Designing a minibinder against Bacillus subtilis YxdJ

The starting design is an 89-residue minibinder that rests its second and third helices against the response regulatory domain of YxdJ, a transcriptional regulatory protein from Bacillus subtilis.

Target sequence: KIMIVEDSEDIRGLLQNYLEKYGYQTVVAADFTAVLDVFLREKPDVVLLDINLPAYDGYYWCRQIRQHSTSPIIFISARSGEMDQVMAIENGGDDYIEKPFSYDIVLAKIKSQI

Starting design: GLDRLRRALRRYIRAVRELRPLEEVEEELREVFAERRKLRGREEYRDDLNAYMDGIPPVYLRYSDAEDGSPEEKRRRTRRPADELEALL

Predicted starting complex, target first:
Amino acid sequence: KIMIVEDSEDIRGLLQNYLEKYGYQTVVAADFTAVLDVFLREKPDVVLLDINLPAYDGYYWCRQIRQHSTSPIIFISARSGEMDQVMAIENGGDDYIEKPFSYDIVLAKIKSQI
Amino acid sequence: GLDRLRRALRRYIRAVRELRPLEEVEEELREVFAERRKLRGREEYRDDLNAYMDGIPPVYLRYSDAEDGSPEEKRRRTRRPADELEALL
């Protein structure tokens, strides 16, 4: 089960469609003030987490999830600087995918975490 | 202890408030993370380390996003999160 936290409906739908095509069950967090609640309820195997989100950034949600779980968190972000990658690591992320992304890369990184 | 980490955080905050080039702000932030790593796993500092980490990204993300903006826009975007981070020190 893959949890997707992405505020773009287009990107979110494309990710769901692609991952489900390859046999993954997907869940989404549509309320960006309740991402931790969805995580605790759905108990996903991997989280795909955008950094730029309404209300709280993705680094915040990563730290919240880390208080409860070591489940893999892969950040997805249009930010491409070295400090952006350092921030991901320091906040407890396991991997990073730069937008725009290849779906083959997304799948490969998910498989590497399982 | 926390003294070295707090000094690094104050330099980071000051670099943002002085509108230093992003590269210089990022260098101060690297020093913050270096000092934080020295304290990792120390239970007596866990709450402070978590609180500081909640305050660090909002300052950086807003400063980085406003890099091409006017000085007034940079100050406006970062004033509140910088003040909130400093209050933890």

The binder's second helix lies across the target's Met83, Val86 and Met87 and forms salt bridges with its Glu82 and Glu90. The third helix reaches the target's Tyr59, Arg63 and Arg79. All structures and binding effects described here are computed, and none is measured. Each step is compared with the parent sequence, meaning the best design so far.

What happens with methionine in place of Phe33, phenylalanine in place of Met53 and isoleucine in place of Leu61? In the parent sequence, Phe33 covers the target's Val86, Met87 and Glu90, Met53 meets its Glu90, and Leu61 its Asp57, Tyr59 and Arg79.

Prediction: Computed binding goes down sharply. Met33 keeps only target Glu90, Phe53 shifts to target Arg63, and Ile61 loses target Arg79. Lost nonpolar contact at position 33 may matter, though the edits are not separated.

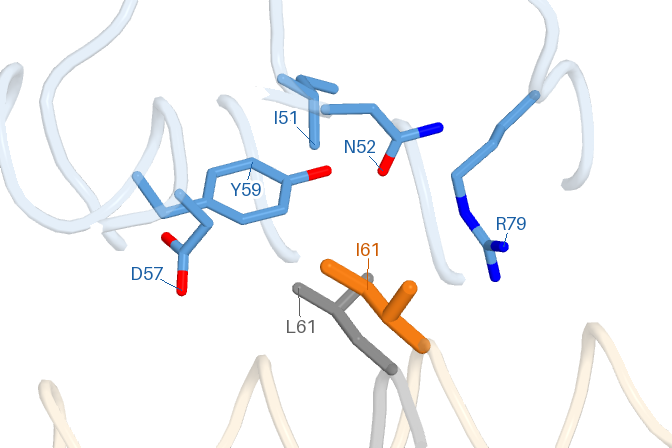
Isoleucine in place of binder Leu61 near target Asp57, Tyr59 and Arg79, with the old side chain gray, the new one orange and target residues blue. In every panel, a dashed line is a polar contact in that particular model; only those that persist from model to model count as bonds in the text.

How does the binder fare with lysine in place of Met53 and glutamate in place of Asp65? Met53 touches the target's Glu90, and Asp65 forms a salt bridge with its Arg79.

Prediction: It is predicted to bind more weakly. Lys53 lies against the target's Arg63, another positive side chain. Glu65 makes no bridge, and binder Leu61 and Ser64 also lose target Arg79, so the longer acid may fit poorly despite its unchanged charge.

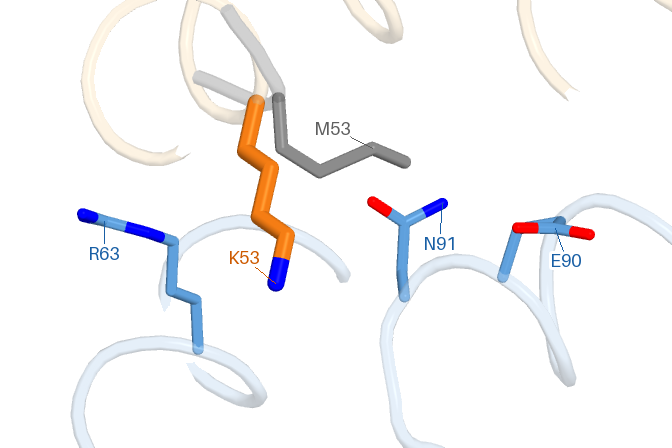
Lysine in place of binder Met53, with target Arg63, Glu90 and Asn91.

What about alanine in place of both Asp48 and Pro57, with isoleucine in place of Leu61? Asp48 has no lasting target contact, Pro57 meets the target's Tyr59 and Met87, and Leu61 sits beside that same tyrosine.

Prediction: Computed binding is about the same, and the parent sequence stays. Ala57 keeps target Tyr59, while Ile61 trades target Arg79 for Ile51. Isoleucine seems tolerable here, which points toward the other two edits in the first step's loss.

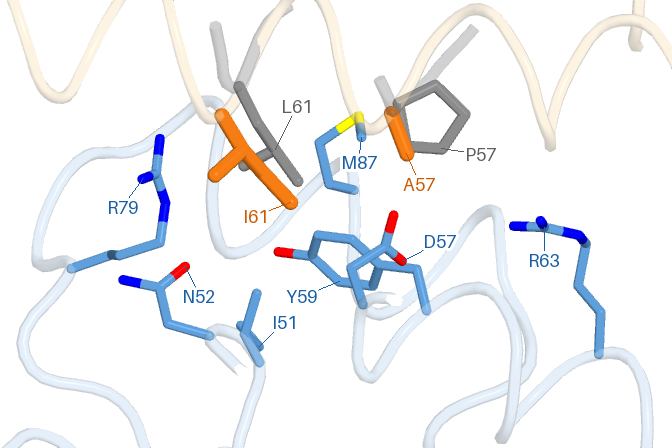
Isoleucine in place of binder Leu61 and alanine in place of Pro57, with target Ile51, Tyr59, Arg79 and Met87.

What follows from lysine in place of Asp54 and glutamine in place of Leu61? Asp54 pairs with the target's Arg63, and Leu61 contacts its Asp57, Tyr59 and Arg79.

Prediction: The variant is inferior by the score. Lys54 only grazes target Arg63, and Gln61 retains only target Arg79. Reversing a charge and making a nonpolar contact polar could each contribute.

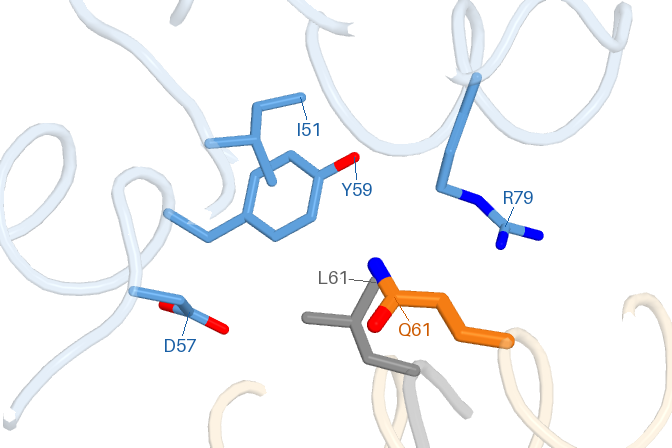
Glutamine in place of binder Leu61, with target Asp57, Tyr59 and Arg79.

And arginine in place of Asp54, histidine in place of Tyr60 and glutamine in place of Leu61? These binder positions contact the target's Arg63, Met83 and Tyr59, respectively.

Prediction: This design is predicted to bind far more weakly, with no reliable placement on the target. Its contacts cannot be read, but charge repulsion and lost nonpolar surface are plausible causes.

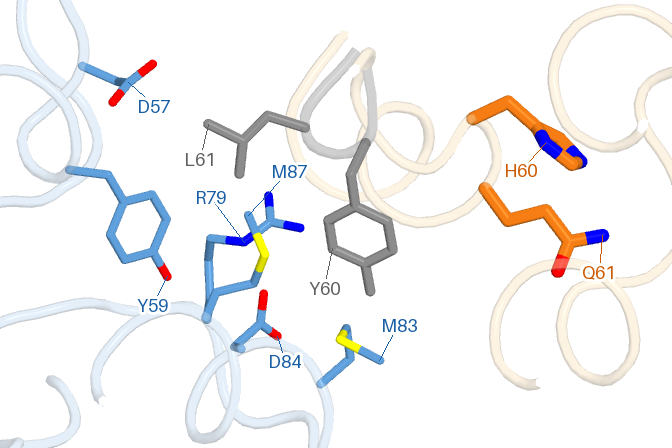
Glutamine in place of binder Leu61 and histidine in place of Tyr60, laid onto the earlier pose near target Tyr59, Arg79 and Met83.

What do valine in place of Phe33 and glutamate in place of Leu61 do? Phe33 spans the target's Val86, Met87 and Glu90, while Leu61 touches its Asp57, Tyr59 and Arg79.

Prediction: Computed binding goes down steeply, and the binder's position becomes uncertain. Valine may be too short to replace the ring, and glutamate would bring negative charge near target Asp57.

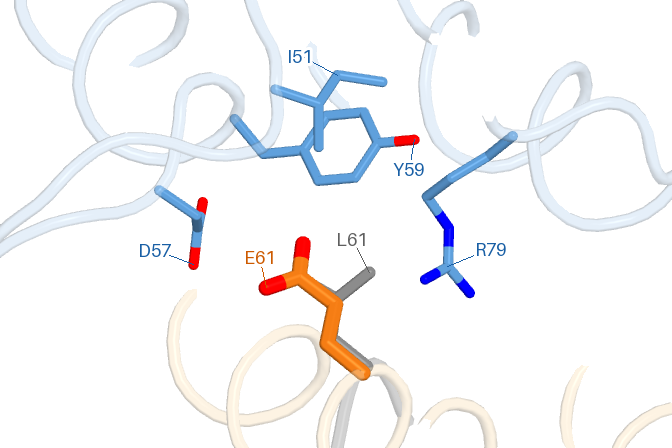
Glutamate in place of binder Leu61, laid onto the earlier pose beside target Asp57, Tyr59 and Arg79.

How about methionine in place of Glu26 and isoleucine in place of Tyr60? Both original binder residues lean against the target's Met83.

Prediction: The pair is predicted to bind more weakly. Met26 adds target Val86 and Ile60 adds target Met87, but binder Leu29 and Arg30 lose target Met83, and binder Arg36 swaps its salt bridge to target Glu90 for a backbone hydrogen bond. The disturbance to neighbors may outweigh the new contacts.

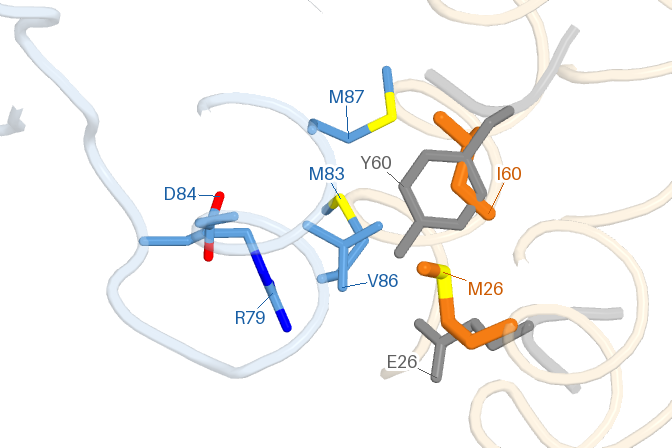
Isoleucine in place of binder Tyr60 and methionine in place of Glu26, with target Met83, Val86 and Met87.

What comes of asparagine in place of Phe33 and tyrosine in place of Ser64? Phe33 covers the target's Val86 and Met87, and Ser64 hydrogen-bonds to its Arg79.

Prediction: The result is far inferior by the score, and no dependable binding arrangement emerges. A small polar amide probably suits that nonpolar patch badly, and tyrosine may crowd the target's arginine.

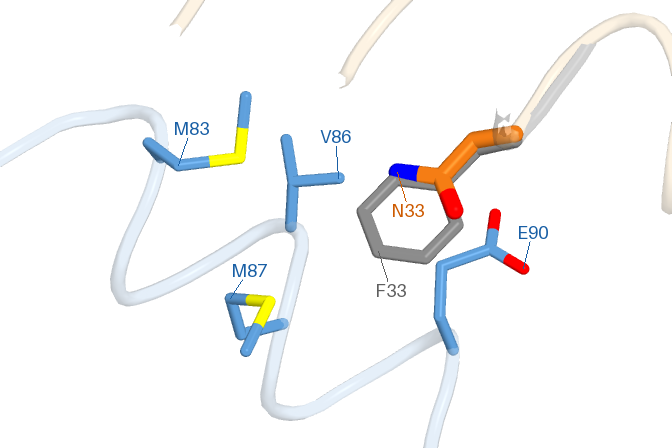
Asparagine in place of binder Phe33, laid onto the earlier pose by target Val86, Met87 and Glu90.

What if asparagine goes in place of both Phe33 and Leu61? These binder residues meet the target around Met87 and Tyr59, respectively.

Prediction: Computed binding goes down a long way, again without a trustworthy model of the complex. Removing nonpolar contacts from both helices is the likely cause.

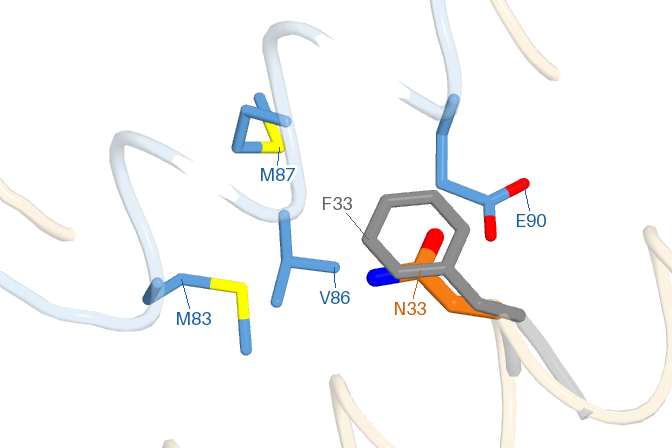
Asparagine in place of binder Phe33, overlaid on the earlier pose with target Met83, Val86 and Met87.

What is the effect of tryptophan in place of Tyr12 and alanine in place of Pro57? Tyr12, in the binder's first helix, makes no consistent target contact, while Pro57 touches the target's Tyr59 and Met87.

Prediction: This design is predicted to bind more tightly and becomes the parent sequence. Trp12 stays off the interface, and Ala57 keeps target Tyr59. Binder Phe33 gains target Met83, Met53 gains target Asn91, and Arg40 bridges to target Glu90. Alanine generally suits helices better than proline, but it also appeared in an earlier neutral step, so neither edit can claim the gain alone.

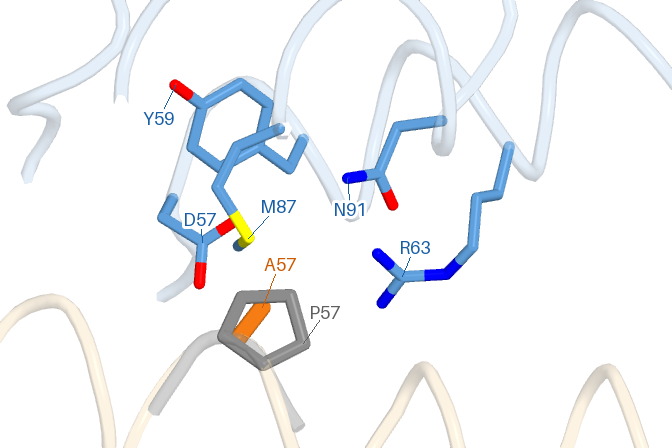
Alanine in place of binder Pro57, with target Tyr59 and Met87.

What changes with lysine in place of Pro58, arginine in place of Glu67 and aspartate in place of Glu86? Pro58 just brushes the target's Asp57, while the binder's Glu67, in a loop, and Glu86, in the fourth helix, have no regular contact.

Prediction: Computed binding goes up, and all three edits carry forward. None of the new residues holds a contact with the target. Binder Ile56 gains target Met87 while binder Arg40 loses its bridge, so the contacts do not clearly explain the improvement.

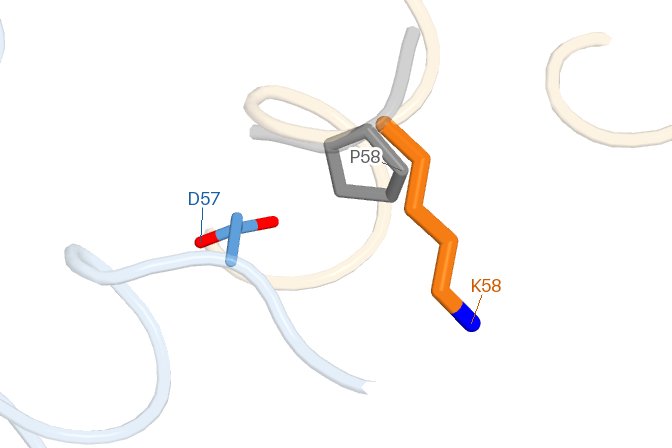
Lysine in place of binder Pro58, with target Asp57.

How do glutamine in place of Asn50 and glutamate in place of Asp54 compare? Asn50 lightly touches the target's Arg63 and Gln67, and Asp54 bridges to that arginine.

Prediction: The variant is about level by the score and is not kept. Gln50 skims target Gln67, and Glu54 only skims target Arg63. Keeping a negative charge nearby may make up for much of the lost bridge.

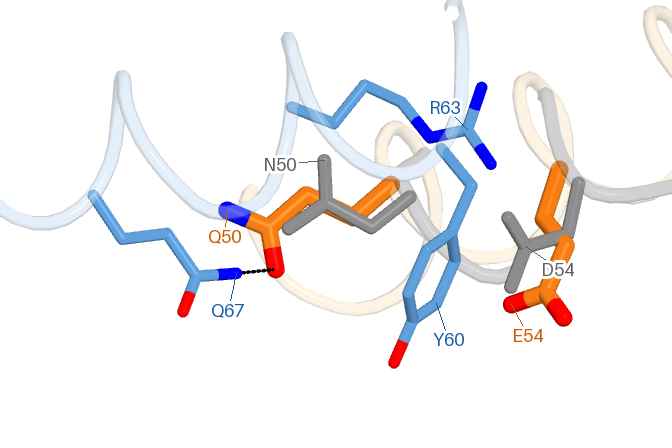
Glutamate in place of binder Asp54 and glutamine in place of Asn50, with target Arg63 and Gln67.

What does tryptophan in place of Ser64 do alone? The binder's serine hydrogen-bonds to the target's Arg79.

Prediction: The design is predicted to bind much more weakly. Trp64 rests against target Arg79 without the hydrogen bond, and binder Ile56 loses target Met87. This position appears to favor a small polar group over a bulky ring, consistent with the earlier tyrosine variant.

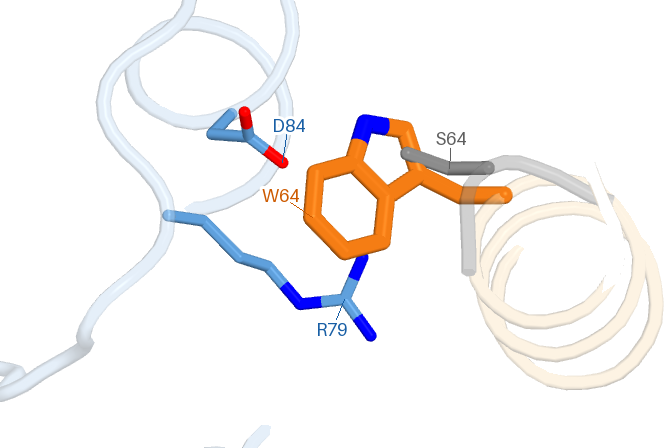
Tryptophan in place of binder Ser64, with target Arg79 and Asp84.

What about glycine in place of Met53, arginine in place of Tyr60 and asparagine in place of Leu61? By now Met53 contacts the target's Arg63, Glu90 and Asn91, Tyr60 its Met83 and Met87, and Leu61 its Ile51, Asp57, Tyr59 and Arg79.

Prediction: Computed binding goes down heavily, leaving the docking uncertain. The third helix probably loses too much nonpolar surface, and glycine may also loosen it.

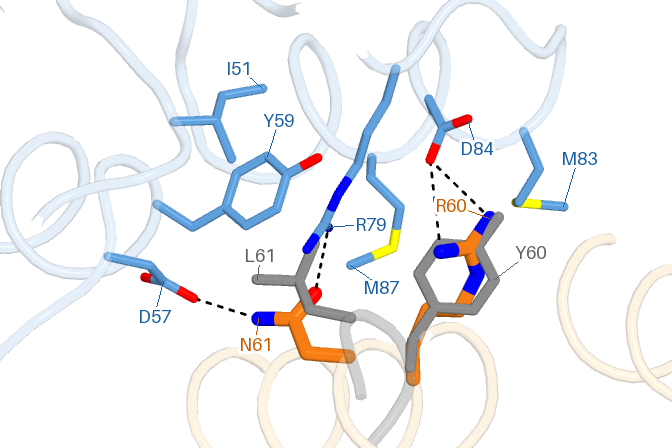
Asparagine in place of binder Leu61 and arginine in place of Tyr60, with target Tyr59, Arg79, Met83 and Met87.

What happens with serine in place of Arg30, glutamate in place of Arg36 and tyrosine in place of Arg37? Arg30 touches the target's Met83 and bridges to its Glu82, while the other two arginines pair with its Glu90.

Prediction: The variant is far inferior by the score. All three bridges vanish, and binder Glu36 sits near the like-charged target Glu90. Binder Arg40 picks up a bridge there, apparently too little to compensate on this acidic stretch.

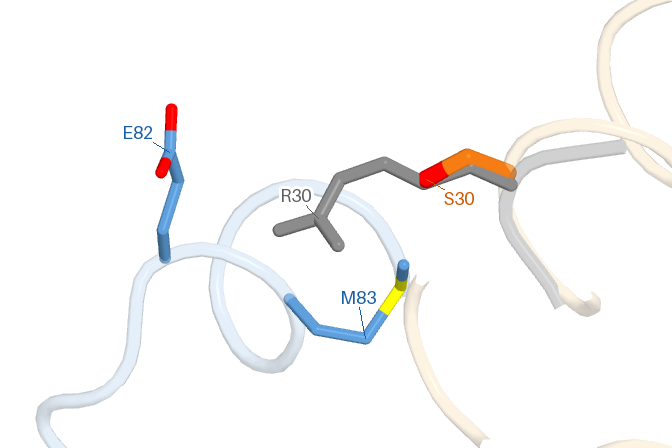
Serine in place of binder Arg30, with target Glu82 and Met83.

And glutamate in place of Asn50? The binder's asparagine makes only glancing contact with the target's Arg63 and Gln67.

Prediction: The design is predicted to bind more tightly, and the edit is kept. Glu50 lies against target Arg63 and forms a salt bridge, alongside the one from binder Asp54. Charge is the likely reason, since similarly sized glutamine made no such contact in its paired step.

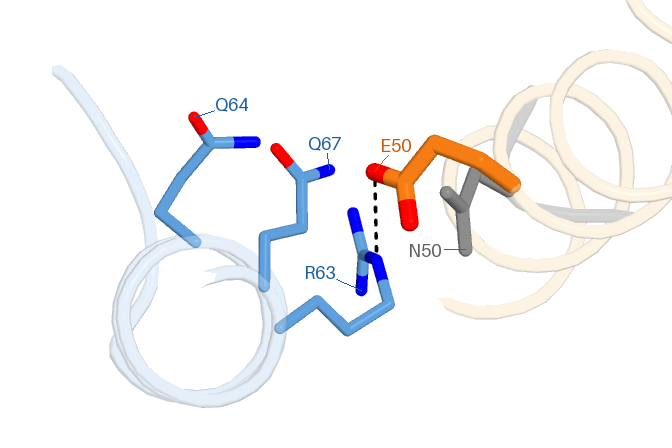
Glutamate in place of binder Asn50, with target Arg63, Gln64 and Gln67.

That design is the best overall, far superior to the start by the score and with a confidently predicted interface. Its six changes are Trp12, Glu50, Ala57, Lys58, Arg67 and Asp86.

Final design: GLDRLRRALRRWIRAVRELRPLEEVEEELREVFAERRKLRGREEYRDDLEAYMDGIAKVYLRYSDARDGSPEEKRRRTRRPADELDALL

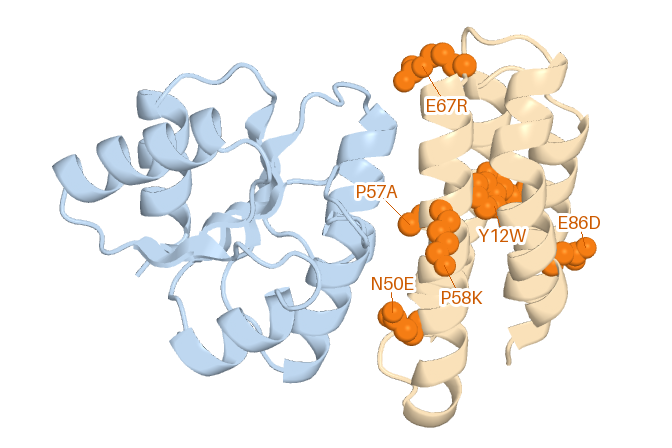
The final complex, with the target pale blue, the binder pale orange and the side chains that differ from the start as orange spheres.

For this target, the predictions favor a nonpolar center with complementary charges around it. Binder Phe33 and Tyr60, helped by Leu29 and Ile56, cover the patch formed by target Met83, Val86 and Met87. Binder Met53 reaches target Glu90 and Asn91, and position 61 suits leucine, or perhaps isoleucine, beside target Tyr59. Binder arginines at 30, 36 and 37 face target Glu82 and Glu90, acids at 50 and 54 face target Arg63, and Ser64 and Asp65 hold target Arg79.

The predictions disfavor small or polar replacements at binder positions 33 and 61, positive charge facing target Arg63, negative charge facing target Glu90, and bulk at binder position 64. Apart from the single edits at 50 and 64, these preferences are inferred from contacts and from edits made together.